# Nanobody substitutions against a sensory transduction histidine kinase

The target is a sensory transduction histidine kinase from Rhodospirillales, possibly a single domain of it.

Target sequence: MVAALMDVIPHPIFFKGRDGRYLGCNSHFCQMLGYGYEEVVGKTVFEIAPSNLAQVYHEADLKLMEAGGTQCYASSVKYGDGLTRRGVFFKSVFHDKDGAPAGLVGMFYPMEFMLHVIDM

Starting nanobody, numbered sequentially along the chain: QVQLVESGGGLVQAEGSLRLSCLVSGDISNVDDIGWYRQAPGKQREFVARITYQDTLIYADSVRGRFTISKDNSKKTLYLQMGSLQPEDTAVYYCRLFADGNYWGQGTQVTVSS

Here is the predicted structure of the unmutated complex.
């Protein structure tokens, strides 16, 4: 049920634990990176992205986990076709049943899609 | 121009071993994110093993404990040591390099007889 809902949204979706390791992602995230699901789960951003981009994501995640709530920022992702594309990350902290921060959920919204919407 | 050439495939009996090589040539400064994938006839290409941007090793569950990935940066060569081979390992094996592009080799056939 949850996995099917994540794939209905036509954008890359991912979630991570408080240790910064991927807990899961939708098929669009895997397709974007050019990796299979088992290549992503359990890994850090430093294992799946070039070091300069991974550092940006890591620092943003630390700020989000410290501040709580929601984060939105422009950044870039290196796609599985080798091209780096700009877009917007939307991320939010999620909590466990005791109310403690357990990790974050995020989506990458490509800039090219934003431009198509603006032209309407 | 970056090229990847696989070698070391062949016919082997079940429980046997093979060592695959992938030579990376052309105008490229590093081999930071490189791995092995395979495709059996009529199936989708699947992940086998990868050396990450942090030089950590990742294996598909189906090959963990039997295969070993390694590289030699001075020779620009990626290796896959395959042990305890089973008929289900029969496939064309490809190396893939994530650099300033997405590069695939032409593949090397591995056939494991029962």
């Amino acid at each position: 049920m949850v996995a099917a809902l994540m794939d209905v949204i036509p954008h890359p979706i991912f979630f991570k634990g408080r240790d910064g390791r991927y807990l899961g992602c939708n098929s669009h995230f895997c397709q974007m990176l050019g990796y299979g699901y088992e290549e992503v789960v359990g890994k850090t951003v430093f294992e799946i992205a070039p070091s300069n981009l991974a550092q940006v994501y890591h620092e943003a995640d630390l700020k989000l986990m410290e501040a709580g709530g929601t984060q939105c920022y422009a950044s870039s992702v290196k796609y599985g076709d080798g091209l780096t594309r700009r877009g917007v990350f939307f991320k939010s902290v999620f909590h466990d049943k005791d109310g403690a921060p357990a990790g974050l959920v995020g989506m990458f919204y490509p800039m090219e899609f934003m431009l198509h919407v603006i032209d309407m | 121009q970056v090229q990847l050439v696989e070698s070391g495939g062949g016919l082997v009996q079940a429980e046997g071993s093979l060592r695959l090589s992938c030579l990376v040539s052309g105008d490229i400064s590093n081999v930071d994110d490189i791995g092995w994938y395979r495709q059996a006839p009529g199936k989708q290409r699947e992940f086998v093993a990868r050396i990450t941007y942090q030089d950590t090793l990742i294996y598909a569950d189906s090959v963990r404990g039997r295969f070993t990935i390694s590289k030699d940066n001075s020779k620009k060569t990626l290796y896959l040591q395959m042990g305890s081979l089973q008929p289900e390992d029969t496939a064309v094996y490809y190396c893939r390099l994530f650099a300033d592009g997405n590069y695939w080799g032409q593949g090397t056939q591995v056939t494991v007889s029962s």

Every structure and outcome here is computed, and none comes from a binding measurement.

## Trial 1: p.Arg50Tyr

With p.Arg50Tyr, the nanobody is a poorer predicted binder. Arg50, in CDR2, hydrogen-bonds to and lies against target Tyr35, and forms a salt bridge with target Glu39. The variant cannot be placed reliably, plausibly because neutral tyrosine cannot supply that charge pair. The starting design remains the parent sequence.

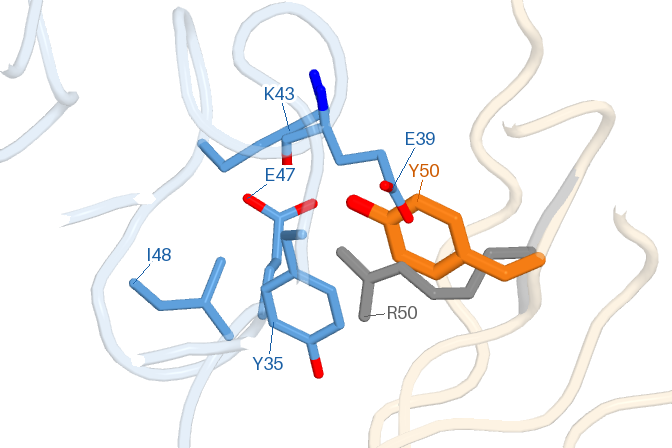
p.Arg50Tyr overlaid on the parent's pose near target Tyr35 and Glu39, with the old side chain gray, the new one orange and target residues blue. Each close-up shows one of several predicted models, with close polar atoms joined by dashes; the text goes by what most predictions agree on, which may be fewer bonds.

## Trial 2: p.Gln54Glu

Predicted binding is reduced by p.Gln54Glu. Gln54, in CDR2, rests against Phe46 in a target helix, whereas the variant has no dependable binding mode. Glutamate has nearly the same shape, so the likely problem is its negative charge, close to target Glu47.

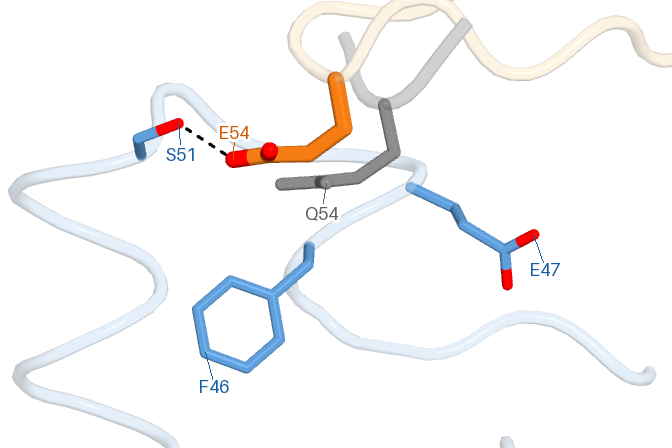
p.Gln54Glu beside target Phe46, Glu47 and Ser51.

## Trial 3: p.Arg50His/p.Asp100Ser

The pair p.Arg50His/p.Asp100Ser gives a poorer predicted binder, with an uncertain placement. Histidine is shorter than arginine and mostly neutral, a weak partner for target Glu39. Asp100, in CDR3, only grazes target Lys78 and Gly82. Losing Arg50 is the likelier cause, but the two substitutions are not separated.

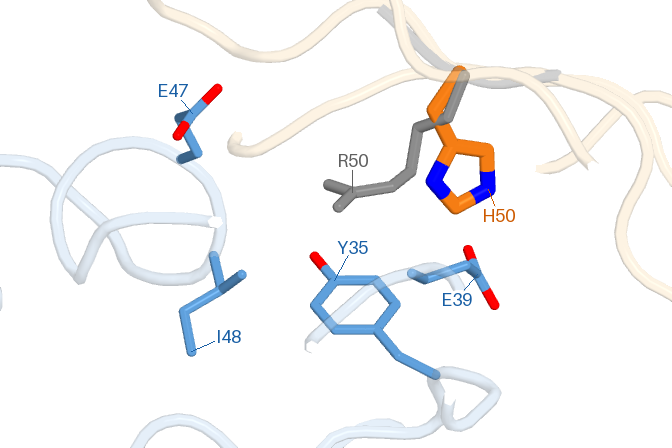
p.Arg50His overlaid on the parent's pose near target Tyr35 and Glu39.

## Trial 4: p.Tyr53Pro/p.Ile58Met

Under p.Tyr53Pro/p.Ile58Met, predicted binding is reduced. In CDR2, Tyr53 covers target Ile48, Ala49 and Pro50, while Ile58 leans on target Lys43. Proline removes the aromatic face and constrains the backbone, and methionine replaces a branched side chain with a flexible one. Either could explain why no convincing complex emerges.

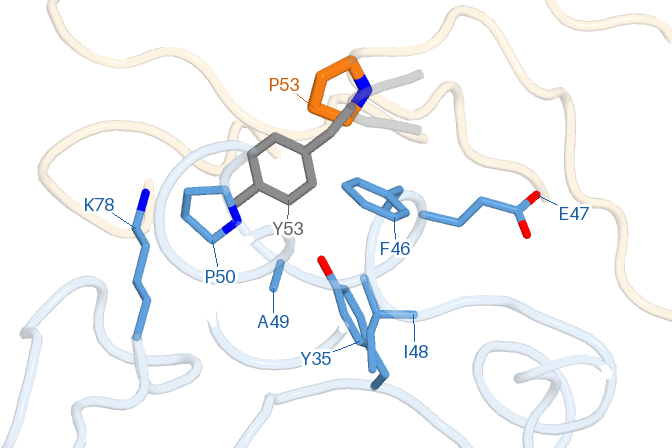
p.Tyr53Pro overlaid on the parent's pose near target Ile48, Ala49 and Pro50.

## Trial 5: p.Thr56Ser

p.Thr56Ser leaves predicted binding essentially unchanged. Thr56, in CDR2, hydrogen-bonds to target Glu47; serine merely touches it, while binder Thr52 gains a hydrogen bond to that residue's backbone. Binder Arg96 and Asn102 lose their contacts with target Gly80. Gains and losses may roughly cancel, and the parent sequence keeps threonine.

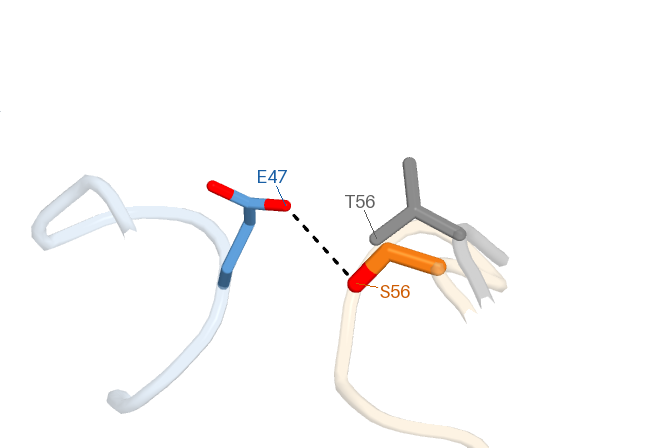
p.Thr56Ser beside target Glu47.

## Trial 6: p.Tyr53Trp

The p.Tyr53Trp variant is a poorer predicted binder. Tyrosine fits against target Ile48, Ala49 and Pro50, but with tryptophan the binding mode is unresolved. Being aromatic is apparently not enough: the larger ring may fit this nonpolar patch badly, and it lacks the hydroxyl.

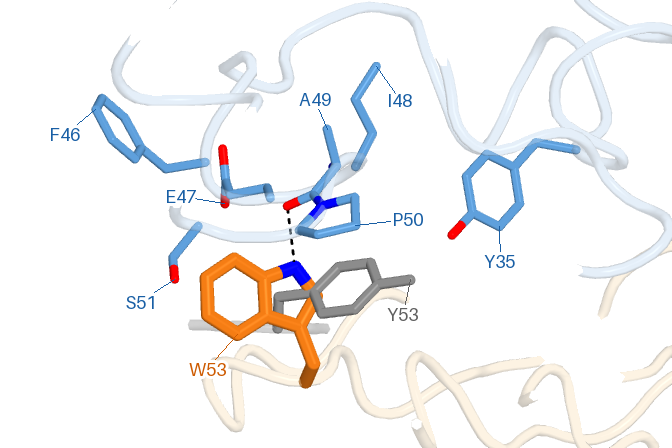
p.Tyr53Trp near target Ile48, Ala49 and Pro50.

## Trial 7: p.Arg50Met

Predicted binding is also reduced with p.Arg50Met, and no reliable complex forms in the model. Methionine mimics arginine's aliphatic stem but offers neither its hydrogen bond to target Tyr35 nor its charge for target Glu39. This suggests that the charged tip matters.

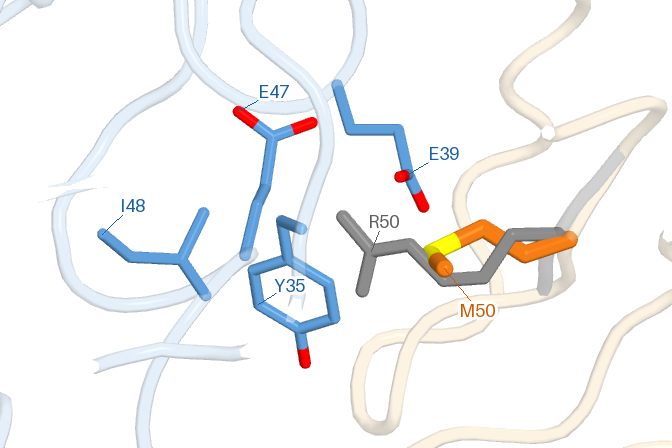
p.Arg50Met overlaid on the parent's pose near target Tyr35 and Glu39.

## Trial 8: p.Asp33Pro

p.Asp33Pro makes a better predicted binder and becomes the parent sequence. Asp33, in CDR1, hydrogen-bonds to target Tyr35, which proline only brushes. Binder Arg50 now also nestles against target Glu39, while binder Asn102 loses target Gly80. These contacts do not readily explain the gain; proline may stiffen the loop, or removing a negative charge near an acidic surface may help.

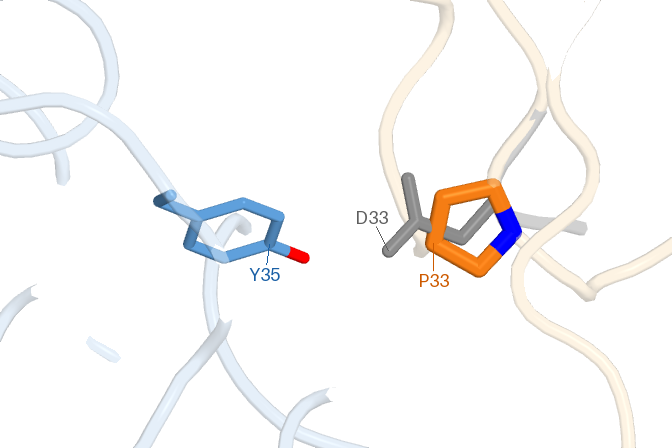
p.Asp33Pro beside target Tyr35.

## Trial 9: p.Gln54Ser

With p.Gln54Ser, predicted binding is greatly improved, and serine joins Pro33 in the parent sequence. Glutamine lies against target Phe46, whereas serine makes only light contact with Phe46 and Glu47. No new bond accounts for this. Given the glutamate result, a small, uncharged residue may simply sit more easily beside this helix.

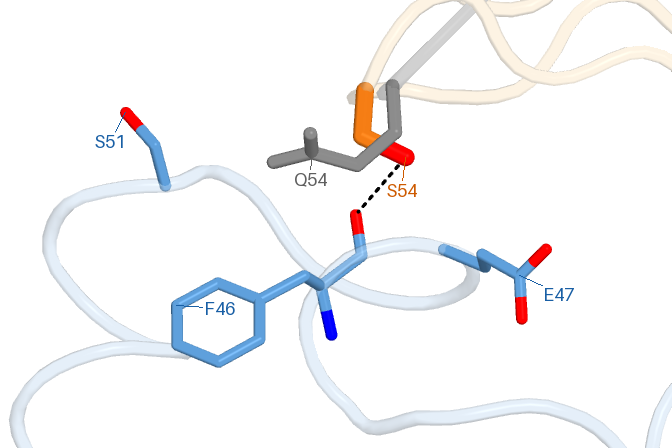
p.Gln54Ser beside target Phe46 and Glu47.

## Trial 10: p.Phe98Trp

p.Phe98Trp yields a poorer predicted binder. At this CDR3 position both rings sit against target Tyr35, so the extra bulk brings no new partner. Binder framework residue Phe47 also loses contact with target Glu38, perhaps because the larger ring shifts the nanobody.

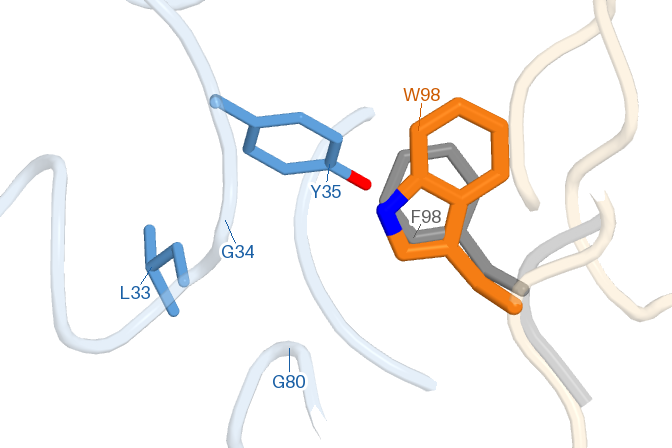
p.Phe98Trp among target Leu33, Gly34, Tyr35 and Gly80.

## Trial 11: p.Arg96Gln

Predicted binding is sharply reduced by p.Arg96Gln. Arg96, in CDR3, hydrogen-bonds to the backbone of Gly34 in a target loop, and the variant has no trustworthy placement. Glutamine can donate hydrogen bonds too, but may lack the reach or positive charge needed here.

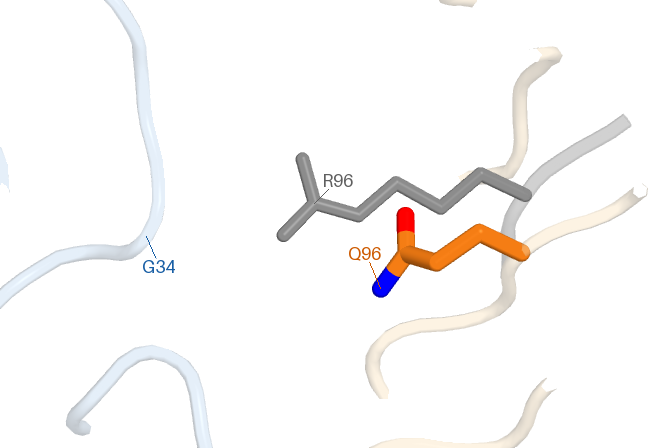
p.Arg96Gln near target Gly34.

## Trial 12: p.Arg50Ser/p.Arg96Gly

The p.Arg50Ser/p.Arg96Gly variant is a much poorer predicted binder, without a settled position on the target. It gives up the side chains that reach target Glu39, Tyr35 and Gly34. Replacing either arginine alone is unfavorable in earlier trials, so both losses probably contribute.

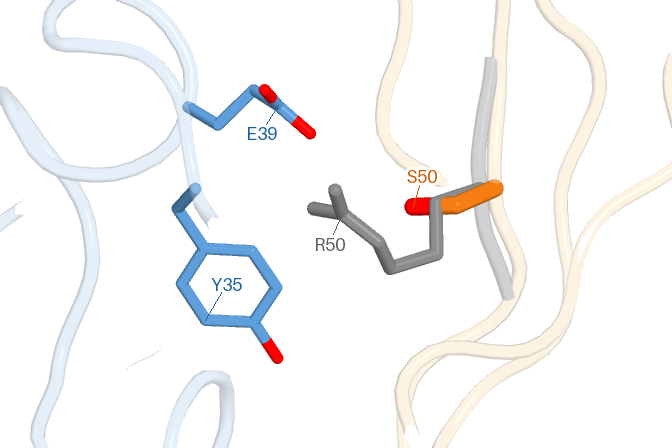
p.Arg50Ser overlaid on the parent's pose near target Tyr35 and Glu39.

## Trial 13: p.Ile58Asn

For p.Ile58Asn, predicted binding is greatly reduced and the complex is poorly defined. Ile58 rests on target Lys43, whose charged tip sits on a long hydrocarbon stem. Isoleucine probably suits that stem better than polar asparagine does: a charged residue can still offer a nonpolar contact.

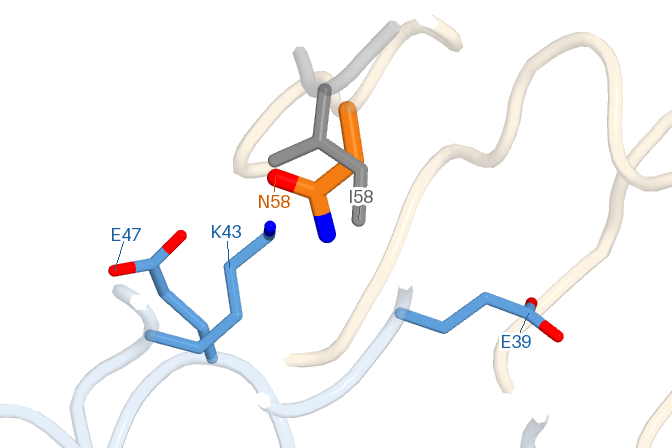
p.Ile58Asn near target Glu39, Lys43 and Glu47.

## Trial 14: p.Thr56Arg

p.Thr56Arg produces a far poorer predicted binder. Threonine hydrogen-bonds to target Glu47, and although arginine could in principle form a salt bridge there, no credible binding mode appears. Since serine is tolerated, the position seems to need a small side chain.

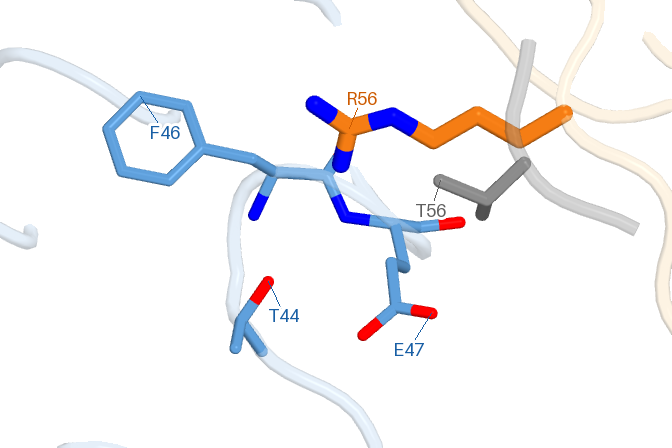
p.Thr56Arg near target Thr44, Phe46 and Glu47.

## Trial 15: p.Tyr53Trp/p.Phe98Arg

Together, p.Tyr53Trp/p.Phe98Arg leave predicted binding greatly reduced. Trp53 keeps tyrosine's contacts with target Ile48, Ala49 and Pro50, but trades Glu47 for Lys78. Arg98 still lies on target Tyr35 and adds hydrogen bonds to it and to the backbones of Leu33 and Tyr79. Binder Phe47 loses target Glu38. The contacts explain little, and extra hydrogen bonds clearly do not guarantee a better prediction.

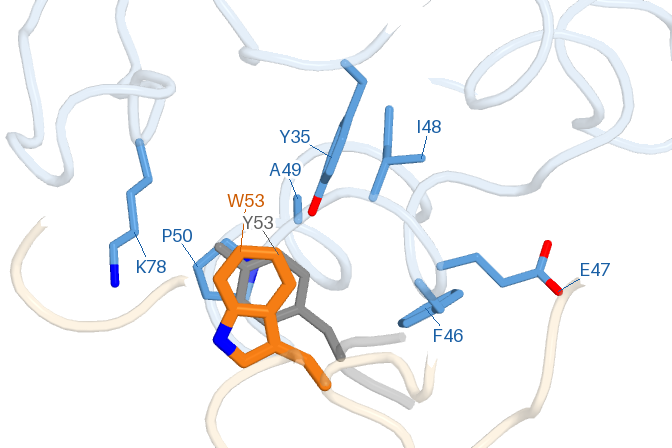
p.Tyr53Trp near target Ile48, Ala49, Pro50 and Lys78.

## Trial 16: p.Tyr53Trp

Alone on the current parent sequence, p.Tyr53Trp gives a much poorer predicted binder. Tyrosine spans target Glu47 through Pro50, whereas the variant cannot be positioned with confidence. Tryptophan could therefore account for the previous result by itself, leaving the effect of Arg98 unknown.

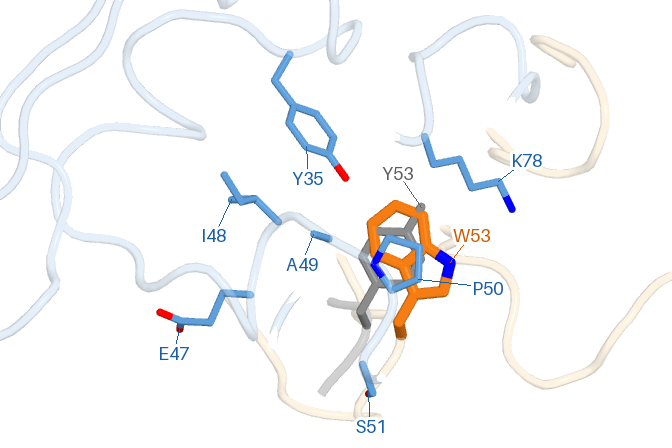
p.Tyr53Trp near target Glu47, Ile48, Ala49 and Pro50.

## Trial 17: p.Arg96Tyr/p.Ala99Ser

Predicted binding is strongly reduced with p.Arg96Tyr/p.Ala99Ser, and the placement is unreliable. Tyrosine removes the charged group that bonds to the backbone of target Gly34. Ala99, in CDR3, only skims target Lys78 and Gly82. The earlier glutamine result points to position 96, although this pair cannot establish that.

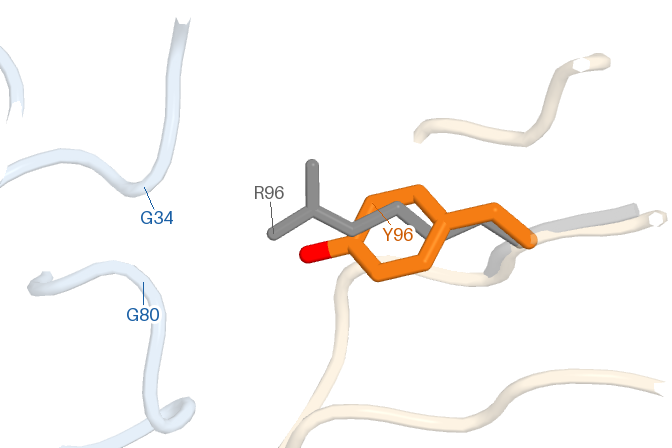
p.Arg96Tyr overlaid on the parent's pose near target Gly34 and Gly80.

## Trial 18: p.Phe98Leu/p.Ala99Ser

p.Phe98Leu/p.Ala99Ser is a far better predicted binder, and both substitutions are kept. Position 98 leaves target Tyr35 to lie against Gly80, and the backbones of Leu98 and Ser99 both hydrogen-bond to Lys78 on a target strand. Binder Asn102 gains contact with target Asp81, while binder Phe47 loses target Glu38. Smaller leucine may let CDR3 settle against the strand, but neither substitution is tested alone.

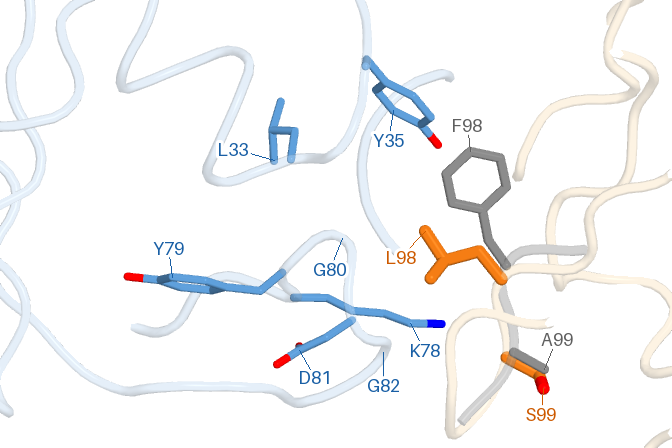
p.Phe98Leu/p.Ala99Ser near target Tyr35, Lys78, Gly80 and Asp81.

## The final design

The best design carries p.Asp33Pro/p.Gln54Ser/p.Phe98Leu/p.Ala99Ser. It is a far better predicted binder than the starting nanobody, with a confidently modelled interface.

Final sequence: QVQLVESGGGLVQAEGSLRLSCLVSGDISNVDPIGWYRQAPGKQREFVARITYSDTLIYADSVRGRFTISKDNSKKTLYLQMGSLQPEDTAVYYCRLLSDGNYWGQGTQVTVSS

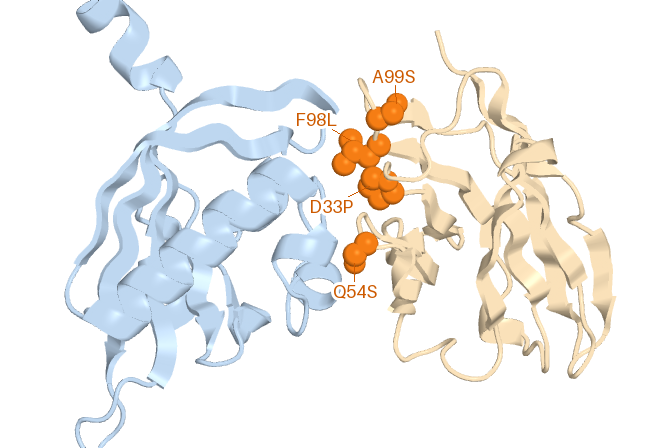
The final complex, with the target pale blue, the binder pale orange and side chains that differ from the start as orange spheres.

## What this target wants from a binder

The predictions favor two long, positively charged side chains on the binder: Arg50 for target Glu39 and Tyr35, and Arg96 for the backbone of target Gly34. Binder framework residues Tyr37 and Phe47 also meet Glu39, though neither is varied.

Along CDR2, they favor tyrosine at 53 over target Ile48, Ala49 and Pro50, small neutral serine at 54 beside Phe46, threonine or serine at 56 against Glu47, and nonpolar isoleucine at 58 on Lys43.

In the final model, target Lys78 is a hub, forming a salt bridge with binder Asp32 and hydrogen bonds with Tyr53 and the CDR3 backbone. Leu98 and Ser99 are favored there as a pair, and in CDR1 proline is preferred to aspartate at 33.

The predictions argue against replacing either arginine, or placing tryptophan at 53 or 98, glutamate at 54, arginine at 56 or asparagine at 58. Overall, they favor keeping the charged anchors and surrounding them with side chains no bulkier than the site needs.